# Reading an Antibody Interface on an HPt Domain

## The sequences and the site

The target is an HPt domain-containing protein from Citrobacter koseri. HPt domains relay phosphoryl groups in bacterial signalling.

Target sequence: MRVAGELAGVITLPATYFHFRYTGASRCVQGEFIGKLKLRLEQRDRDKVGRMAHRINGGARMMNYTPLKETCEALEVACNNEQDWETIEQLVKCVLEDMVRFNKWLAEKS

The binder is an antibody Fv, a heavy variable domain (VH) paired with a light one (VL).

Starting binder, VH and VL: VH: QVQLVESGAEVKKPGSSVKVSCKASGGSIRDLAISWVRQAPGQGPEWMGGIIIKHDYIKYAPKFQGRVTITADDFAGTVYMELSSLRSEDTAMYYCAKLQSVGVGHWFDVWGKGTTVTVSS VL: QSVLTQPPSVSAAPGQKVTISCSGSSSQIGIISLSWYQQLPGTAPKLLIYDNNKRPSGIPDRFSGSKSGTSATLGITGLQTGDEADYYCGTYDYIGSRQFVFGGGTKLTVL

Predicted starting complex, target first:
């Protein structure tokens, strides 16, 4: 194995696919990202919410999944522009919805 | 370069359904984001919903949720919009249009000519 | 609220300048990227300005767009009788059910 980060980043389909794959049990990686995003929203920490959006976007960009890319970018912009929490909460809901759609889409492509 | 053409005009009775098609030429529809936009006489355009075929991604405007169904046939290069439980207020010009997206920006860069749906008894 | 508000009509003489406003009452993110559409009588809308101030190929530079906060402006200089049309602003609203919204439209009369 070359470099762990390089393996995870370069293996665009299997590794990224697994991170966002929606299984019947909805396991480790999806739950982690969703849980962290919800927790950071509850803590009202704009910087951490924005950084989580950026991280989620990495997988969406690697798979070129447009809907999730766009909602992640919108959430990150809203955090950087210090939008009110009502706005940020609605954008987080949009990201979470698109993560579910993305995982379903990935599963159907396998 | 992509061109969109809607199916022909329709006259329908209240309570029925209409299914309008939008055929794309000059490129594959698989990568496109196609929306349906209607315009009642003397009114502005109203977005009804859209689809991105390659992502199996479909969204509907809340006003039409439950009455509108958008589908596609990738091999035929065609997107469909079906509107059910028709009322006289649904009399309008119906357009398909290509939604271009860059970052958080969205705009309709290609429009079909539109097709009339008339709902009357 | 993602309703975009435009004046219902504007008018000016040939050769003059006119501006058409578009105001939103929704979040700033919902109107970050605004587009303008021209609808000549009996035709489909046509993209006139995208991404606030950019012109597609074939649109003359006498059409311009600008945006400040939740408000945007379409400017038309050197008015011609052929510019007589309905003009609509539009934006993608990320809030709520994520829908594209259009303004109510502005009828331009060239007198």
């Amino acid at each position: 194995m070359r470099v762990a980060g390089e393996l995870a980043g370069v293996i665009t389909l299997p590794a990224t696919y697994f991170h966002f794959r929606y299984t019947g049990a909805s396991r480790c990686v999806q739950g982690e990202f969703i849980g962290k995003l919800k927790l950071r929203l509850e803590q009202r920490d704009r910087d951490k919410v924005g950084r989580m959006a950026h991280r989620i976007n990495g997988g969406a960009r690697m798979m070129n999944y447009t809907p999730l890319k766009e909602t992640c970018e919108a959430l990150e912009v809203a955090c950087n522009n210090e939008q009110d929490w009502e706005t940020i909460e609605q954008l987080v809901k949009c990201v979470l919805e698109d993560m579910v759609r993305f995982n379903k889409w990935l599963a159907e492509k396998s | 370069q992509v061109q969109l053409v809607e199916s022909g005009a329709e006259v329908k009775k209240p309570g029925s359904s209409v299914k309008v098609s939008c055929k794309a030429s000059g490129g594959s529809i698989r990568d496109l984001a196609i929306s349906w936009v209607r315009q009642a006489p003397g009114q502005g355009p109203e977005w009804m919903g859209g689809i991105i075929i390659k992502h199996d991604y479909i969204k509907y405007a809340p006003k039409f949720q439950g009455r509108v169904t958008i589908t596609a046939d990738d091999f035929a290069g065609t997107v469909y919009m079906e509107l059910s439980s028709l009322r006289s207020e649904d009399t309008a010009m119906y357009y398909c249009a290509k939604l271009q997206s860059v970052g958080v920006g969205h705009w309709f860069d290609v429009w079909g000519k539109g097709t009339t749906v008339t709902v009357s008894s | 609220q993602s309703v975009l508000t435009q004046p219902p009509s504007v008018s000016a003489a040939p050769g003059q300048k006119v501006t058409i406003s578009c105001s939103g009452s929704s979040s700033q993110i919902g109107i970050i990227s605004l587009s303008w559409y021209q609808q000549l009588p009996g035709t489909a809308p046509k993209l006139l300005i995208y991404d606030n101030n950019k012109r597609p190929s074939g649109i003359p530079d006498r059409f311009s767009g600008s945006k400040s906060g939740t408000s945007a402006t379409l400017g038309i200089t050197g008015l011609q009788t052929g510019d007589e049309a309905d003009y609509y602003c539009g934006t993608y609203d990320y809030i709520g059910s994520r829908q594209f919204v259009f303004g109510g439209g502005t009828k331009l009369t060239v007198l």

Residues are numbered sequentially along each chain as shown, not by an antibody scheme. Every structure and every binding result in these notes is the output of a model; none was measured at the bench.

The site is mostly helical. Small and greasy target residues (Ala74, Val77, Ala78, Leu91, Cys94) lie among acidic ones (Glu70, Glu73, Glu97, Asp98, Glu108), with Arg101 as a basic exception. Pro67 and Trp105 add hydrophobic surface, and the loop residues Asn64 and Tyr65 complete the part facing the heavy chain. In the starting model, CDR-H2 covers Pro67 and its surroundings, CDR-H3 meets Glu70, and CDR-L3 reaches Leu91, Cys94 and the acidic pair Glu97 and Asp98.

Each step makes one mutation in the current parent, and a mutation that is superior by the score becomes part of the next parent. The first parent is the starting design.

## CDR-H2 on Pro67 and Arg101

The first step is VH Tyr57→Leu. Tyr57 sits in CDR-H2, where its ring lies against the target's Pro67 and Arg101. Leucine is also hydrophobic, but it is smaller and has no ring.

The mutation is inferior by the score for predicted binding, so the parent stays. The model finds no placement for the variant that it can trust, so there are no new contacts to read. A likely reason is the loss of the broad aromatic face over Pro67 and Arg101.

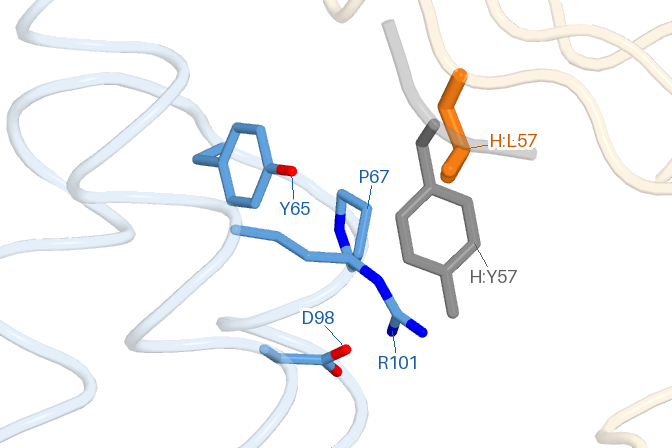
Close-up of VH Tyr57→Leu, with target residues Tyr65, Pro67, Asp98 and Arg101; the old side chain is gray, the new one orange and the target's residues blue. The close-ups each come from a single predicted structure, whose polar contacts are dashed; the discussion ignores those that don't recur across predictions.

The next step stays in the same loop with VH Ile52→Ser. Ile52 rests its branched, greasy side chain on the target's Pro67. Serine is small and polar.

By the score, this too is inferior in predicted binding, and the parent is kept. Again the modelled complex is too uncertain to show what serine touches. The result would fit a loss of hydrophobic cover on Pro67, which a short hydroxyl side chain can hardly supply.

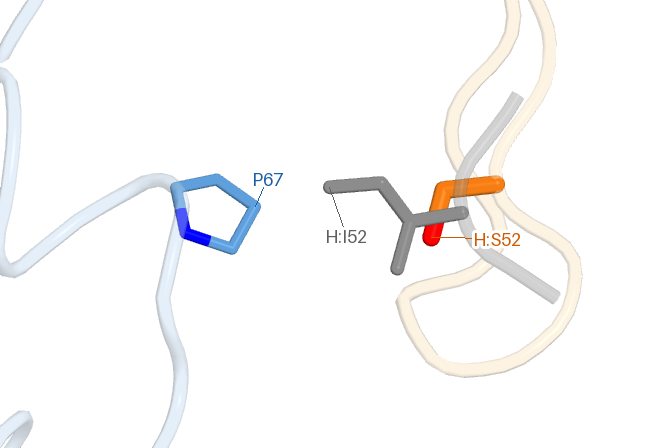
Close-up of VH Ile52→Ser beside the target's Pro67.

## CDR-H3 beside Glu70

The step now moves to CDR-H3 with VH Ser101→Tyr. Ser101 makes a hydrogen bond to the target's Glu70. Tyrosine keeps a hydroxyl but adds a large ring.

The predicted binding is level with the parent's, which is therefore retained. Tyr101 lies against Thr66 and Glu70, and the serine's hydrogen bond is no longer seen. Elsewhere, VH Ile52 gains contact with Thr66 and VL Ile95 with Thr87. Perhaps the added packing roughly pays for the lost hydrogen bond.

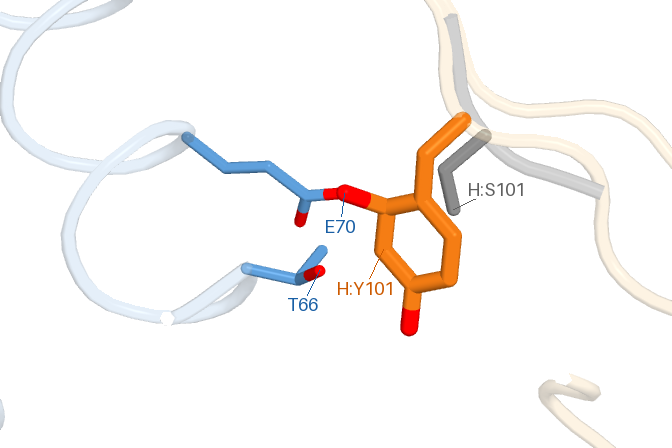
Close-up of VH Ser101→Tyr, with target residues Thr66 and Glu70.

The same position is then cut back with VH Ser101→Gly. The parent still has the serine and its hydrogen bond to Glu70; glycine has no side chain at all.

Once more the score shows no real change, and the parent carries on. Gly101 makes no lasting contact with the target. The inference is that the serine's hydrogen bond to Glu70 contributes little to predicted binding here.

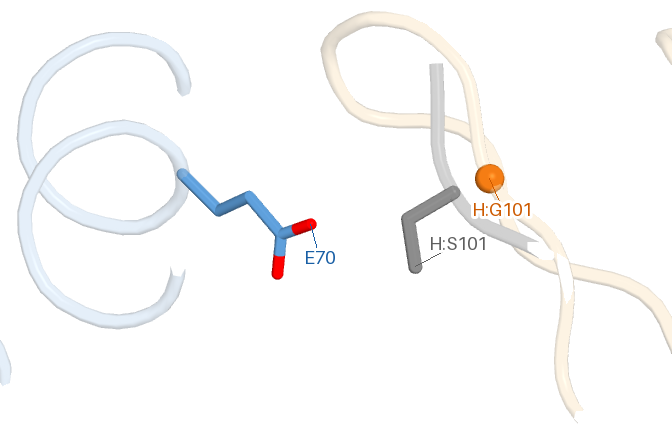
Close-up of VH Ser101→Gly beside the target's Glu70.

## The light chain over the helices

Attention turns to CDR-L3 and VL Arg98→Trp. Arg98 forms salt bridges with the target's Glu97 and Asp98 and lies along Cys94, but it is also close to Arg101, a like charge. Tryptophan gives up the charge for a large aromatic surface.

The mutation is superior by the score, and the variant becomes the parent. Trp98 now covers Thr71, Ala74 and Cys94. VH Lys59 picks up a salt bridge with Glu97, and VL Tyr94 reaches Thr87. In exchange, VH Val104 and VL Tyr94 lose contact with Ala74, and VL Ile95 loses Gln90. The gain probably comes from the wide ring suiting this patch of small side chains better than a charged chain does.

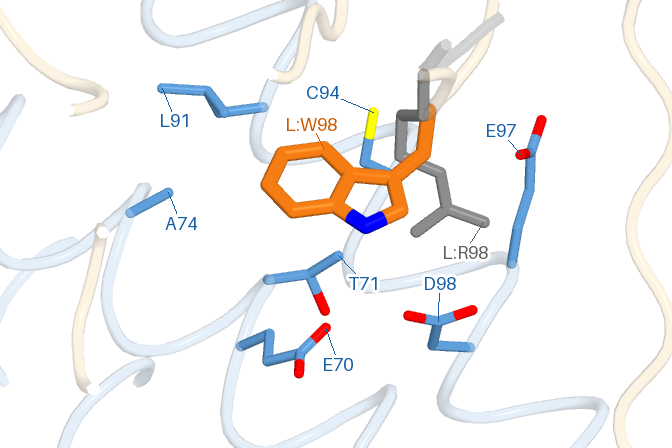
Close-up of VL Arg98→Trp, with target residues Glu70, Thr71, Ala74, Leu91, Cys94, Glu97 and Asp98.

Next door is VL Ser97→Gly, made with Trp98 in place. Ser97 has no lasting contact with the target, and glycine removes its small polar side chain.

Predicted binding is essentially unchanged, and the parent remains. Gly97 only grazes Cys94 and Glu97. Around it, VH His55 gains a hydrogen bond to Thr66, while VH Val104 and VL Ile31 reach Ala74. These shifts bring no visible benefit in the score. A side chain that touches little would be expected to matter little.

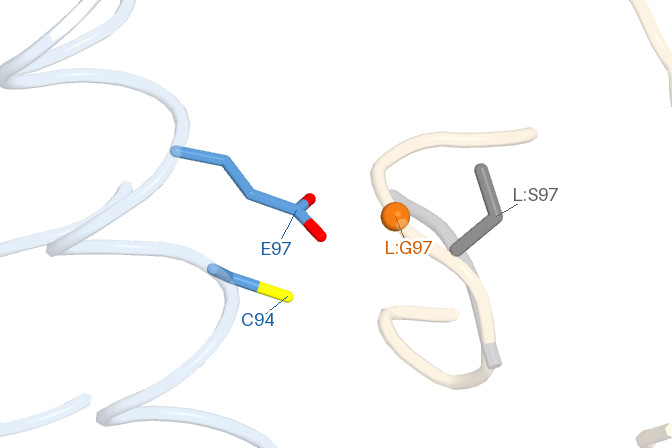
Close-up of VL Ser97→Gly, with target residues Cys94 and Glu97.

The following step is VL Tyr94→Gln, in the same loop. In the parent, Tyr94 lies against the target's Thr87, Gln90 and Leu91. Glutamine is polar and flexible, without a ring.

This mutation is far inferior by the score in predicted binding, and the parent is untouched. The model does not settle on a reliable arrangement, so glutamine's contacts cannot be described. The likely loss is the aromatic surface that covered Leu91 and its neighbours.

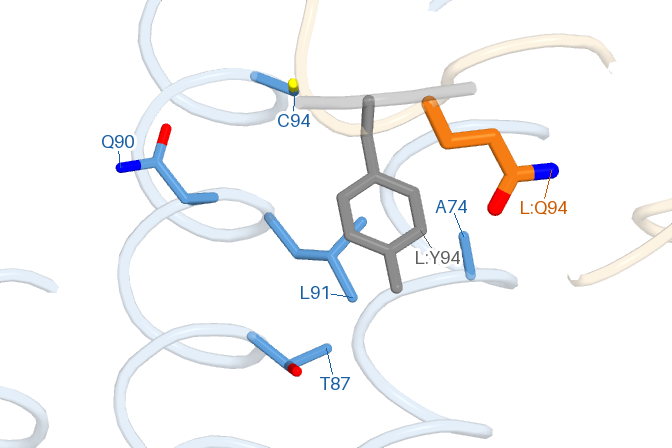
Close-up of VL Tyr94→Gln, with target residues Ala74, Thr87, Gln90, Leu91 and Cys94.

In CDR-L1, the step is VL Gly30→Met. Gly30 comes just within reach of the target's Asn81. Methionine puts a long hydrophobic side chain where there was none.

By the score, the variant is far inferior in predicted binding, and the parent stands. No dependable model of the bound variant emerges. Lack of room for the added bulk is a plausible reason, though without a trusted placement it stays a guess.

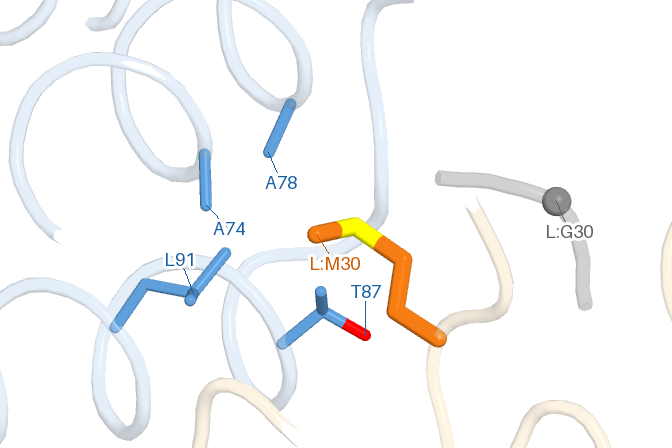
Close-up of VL Gly30→Met, the variant laid onto the earlier design's pose, with target residues Ala74, Ala78, Thr87 and Leu91.

Position 94 returns with VL Tyr94→Lys. The parent's tyrosine still covers Thr87, Gln90 and Leu91; lysine is long and positively charged.

The predicted binding drops sharply, far below the parent's, which is kept. Lys94 touches only Gln90. VL Ile95 gains Leu91, but VH Lys59 loses its salt bridge with Glu97 and VL Trp98 its contact with Ala74. Like glutamine, lysine lacks the tyrosine's ring, which is the simplest shared explanation.

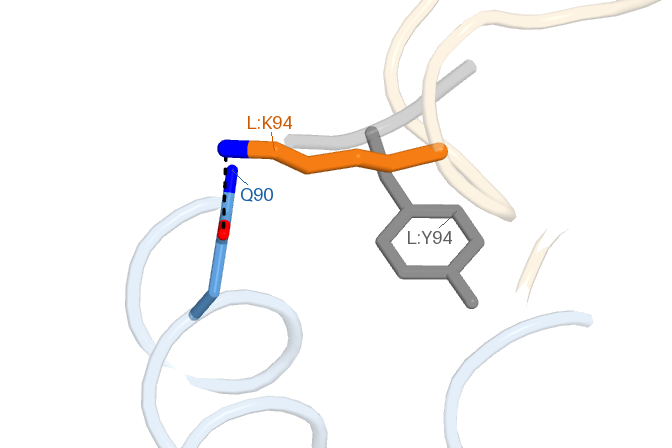
Close-up of VL Tyr94→Lys, the old binder laid onto the new pose, with the target's Gln90.

Back in CDR-L1 comes VL Ile31→Leu. Ile31 nestles against the target's Val77, Ala78 and Gln83. Leucine has the same atoms and similar greasiness, but branches at a different point.

It is inferior by the score for predicted binding, so isoleucine stays in the parent. Leu31 keeps Val77 but not Ala78 or Gln83. VH Tyr57 gains Asp98, while VL Trp98 loses Ala74. Since hydrophobicity barely changes, side-chain shape is the likelier cause.

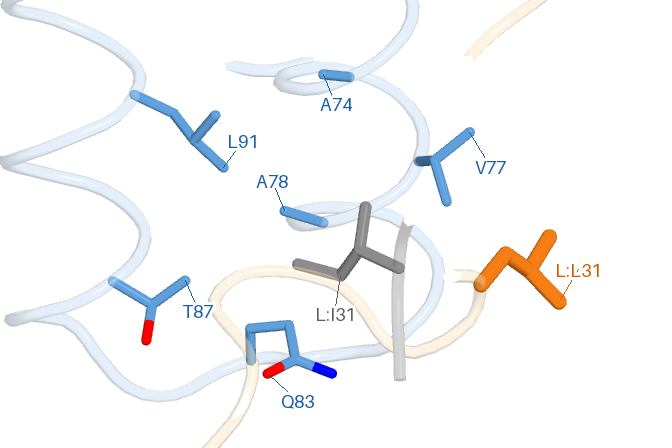
Close-up of VL Ile31→Leu, with target residues Ala74, Val77, Ala78, Gln83, Thr87 and Leu91.

## Glu70 and Gln90 from both chains

CDR-H3 comes up again with VH Ser101→Asn. In the current parent, Ser101 both hydrogen-bonds to and lies against the target's Glu70. Asparagine is larger and still polar.

The score places it below the parent in predicted binding, and the parent continues. Yet Asn101 keeps both kinds of contact with Glu70, VH Val104 gains Ala74, and VH His106 gains a hydrogen bond to Glu70. The contacts do not explain this result.

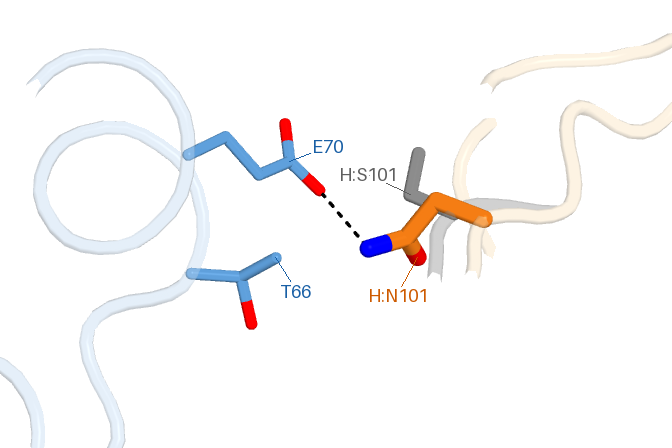
Close-up of VH Ser101→Asn, with target residues Thr66 and Glu70.

The next step is VL Gly96→Asn, in CDR-L3. The backbone of Gly96 makes a hydrogen bond to the target's Gln90. Asparagine adds a polar side chain at a spot where glycine allows unusual backbone freedom.

Predicted binding is again inferior by the score, and glycine is retained. Asn96 has no lasting contact with the target, so the backbone hydrogen bond is gone. VH Tyr57 gains Asp98 and VH Val104 gains Ala74, but VL Trp98 loses Ala74. The missing bond to Gln90 is a reasonable suspect.

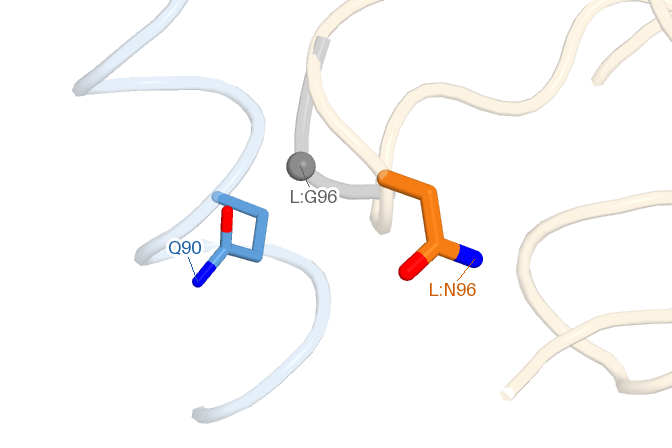
Close-up of VL Gly96→Asn beside the target's Gln90.

## CDR-H2 and CDR-L3 among the charges

In CDR-H2, the step is VH Asp56→Thr. Asp56 lies near the target's Glu108, and both are negative. Threonine removes that like-charge pairing and stays polar.

The outcome is far inferior by the score in predicted binding, and the aspartate stays. The model offers no trustworthy placement for the variant. Relief of repulsion alone would suggest the opposite result, and the contacts give no reason for this one.

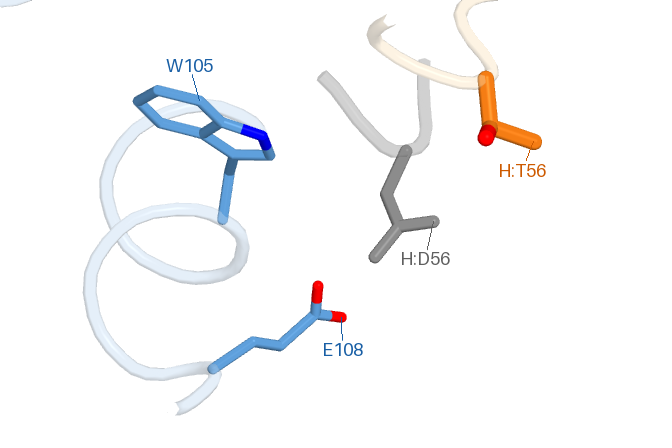
Close-up of VH Asp56→Thr, with target residues Trp105 and Glu108.

The light chain is next, with VL Tyr92→Arg in CDR-L3. Tyr92 has no lasting contact with the target. Arginine brings a long, positively charged side chain to the loop.

This one is superior by the score in predicted binding, and it joins Trp98 in the new parent. Arg92 forms a salt bridge with Glu70. A likely reason is that the mutation adds an attraction between opposite charges without giving up a contact of the old side chain.

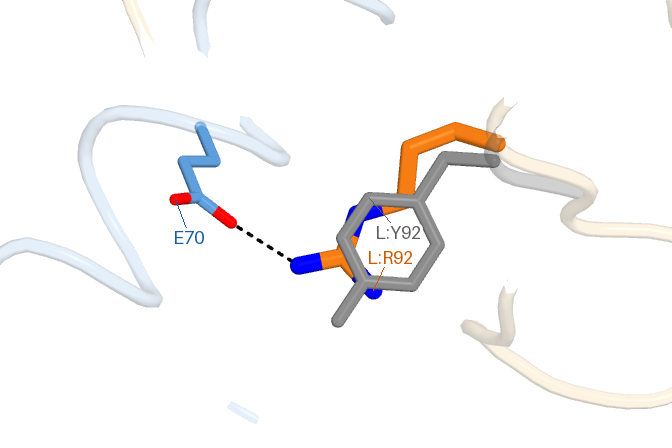
Close-up of VL Tyr92→Arg beside the target's Glu70.

Arginine is also the new residue in VH Tyr57→Arg. The parent's Tyr57 lies against Pro67 and Arg101, with the acidic Asp98 nearby.

Here the predicted binding is far inferior by the score, and the parent keeps its tyrosine. Arg57 still touches Pro67 and Arg101 and gains a salt bridge with Asp98, but its charge now sits close to that of Arg101. VH Lys54 loses its backbone hydrogen bond to Trp105, VH Lys59 loses its salt bridge with Glu97, and VH Asp56 is no longer near Glu108. VL Ile31 gains Ala74. As with leucine at this position, the aromatic ring is missing, and the new salt bridge does not appear to make up for it.

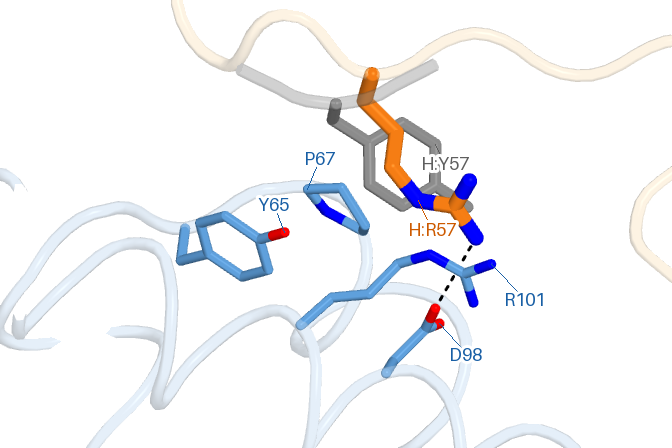
Close-up of VH Tyr57→Arg, with target residues Tyr65, Pro67, Asp98 and Arg101.

The following step tests VL Trp98→Leu. In the parent, Trp98 hydrogen-bonds to Glu70 and covers Glu70, Thr71, Ala74 and Cys94. Leucine stays hydrophobic but is much smaller.

By the score, the variant is far inferior in predicted binding, so tryptophan remains. Leu98 just brushes Glu70. VH Lys59 loses its salt bridge with Glu97, VL Gly96 its backbone hydrogen bond to Gln90, and VL Arg92 exchanges its salt bridge with Glu70 for a hydrogen bond to that residue's backbone. New hydrogen bonds from VH His106 to Glu70 and VL Ser26 to Gln83 do not rescue the score. The likely reason is that leucine is too small to cover what the tryptophan covered.

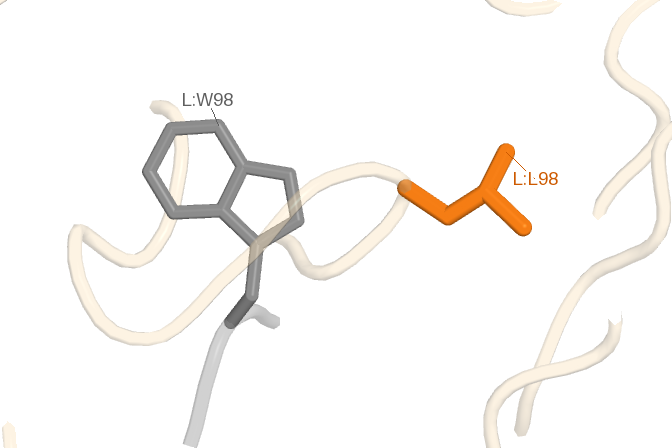
Close-up of VL Trp98→Leu, the old binder laid onto the new pose, with no target residue close enough to be drawn.

In CDR-H2 again, the step is VH His55→Asn. The side chain of His55 hydrogen-bonds to the backbone of the target's Asn64 and Thr66, and lies against Tyr65 and Pro67. Asparagine is smaller but can also form hydrogen bonds.

The mutation is superior by the score in predicted binding, and the variant becomes the parent. Asn55 keeps all of those contacts. Nearby, VH Ile52 gains Thr66, VH Lys54 gains a hydrogen bond to Thr66, and VH Asp56 comes to lie against Trp105. Perhaps the smaller side chain lets the rest of the loop sit closer.

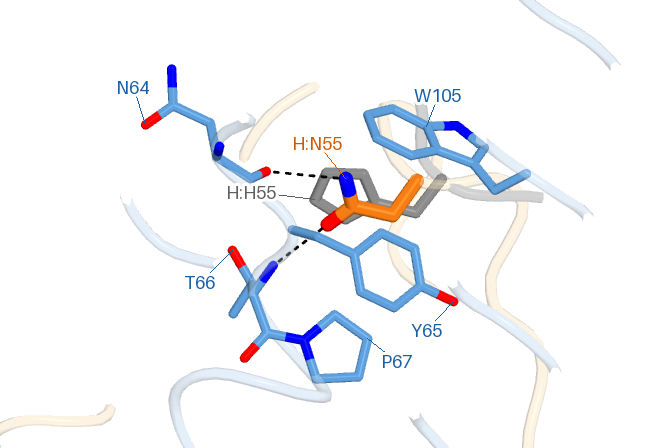
Close-up of VH His55→Asn, with target residues Asn64, Tyr65, Thr66, Pro67 and Trp105.

## The assembled interface

The best design by prediction carries VL Arg98→Trp, VL Tyr92→Arg and VH His55→Asn. It is far superior to the starting design by the score, and the model is confident of its interface.

Final binder, VH and VL: VH: QVQLVESGAEVKKPGSSVKVSCKASGGSIRDLAISWVRQAPGQGPEWMGGIIIKNDYIKYAPKFQGRVTITADDFAGTVYMELSSLRSEDTAMYYCAKLQSVGVGHWFDVWGKGTTVTVSS VL: QSVLTQPPSVSAAPGQKVTISCSGSSSQIGIISLSWYQQLPGTAPKLLIYDNNKRPSGIPDRFSGSKSGTSATLGITGLQTGDEADYYCGTRDYIGSWQFVFGGGTKLTVL

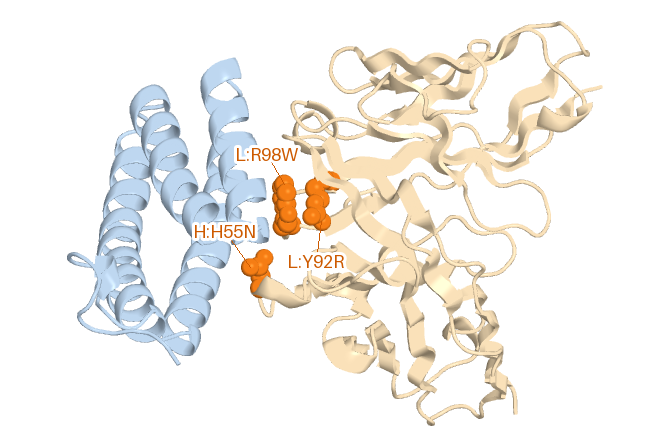
The whole final complex, with the target in pale blue, the binder in pale orange and the side chains that differ from the start as orange spheres.

## What this target wants from a binder

The predictions favor aromatic side chains at a few key places. VL position 98 wants tryptophan over Thr71, Ala74 and Cys94: arginine and leucine are both inferior there. VL position 94 wants tyrosine against Thr87, Gln90 and Leu91, and neither glutamine nor lysine replaces it. VH position 57 wants tyrosine on Pro67 and Arg101, where leucine and arginine both fall short.

Smaller hydrophobic residues serve between these rings. Isoleucine is favored at VH 52, by Pro67, over serine, and at VL 31, by Val77 and Ala78, even over leucine. At VH 55, a compact polar side chain that bonds to the backbone of Asn64 and Thr66 does well, with asparagine ahead of histidine.

Charge helps when it meets an opposite charge at little cost. Arginine at VL 92 reaches Glu70 from a position that had touched nothing. Arginine at VH 57 also finds an acidic partner, but it replaces a ring and approaches Arg101, and its predicted binding is poor.

Some positions call for restraint. Glycine is favored at VL 30 over methionine and at VL 96 over asparagine. Aspartate at VH 56 is best kept, though the contacts do not say why. VL 97 accepts serine or glycine. VH 101 accepts serine, tyrosine or glycine about equally, but asparagine, tried in a later parent, is inferior for no clear reason.

What to avoid, then, is trading a buried ring for a polar, charged or small side chain, and adding bulk where a glycine sits close to the target. Each lesson rests on a few predicted variants, so it is a guide for the next design rather than a rule.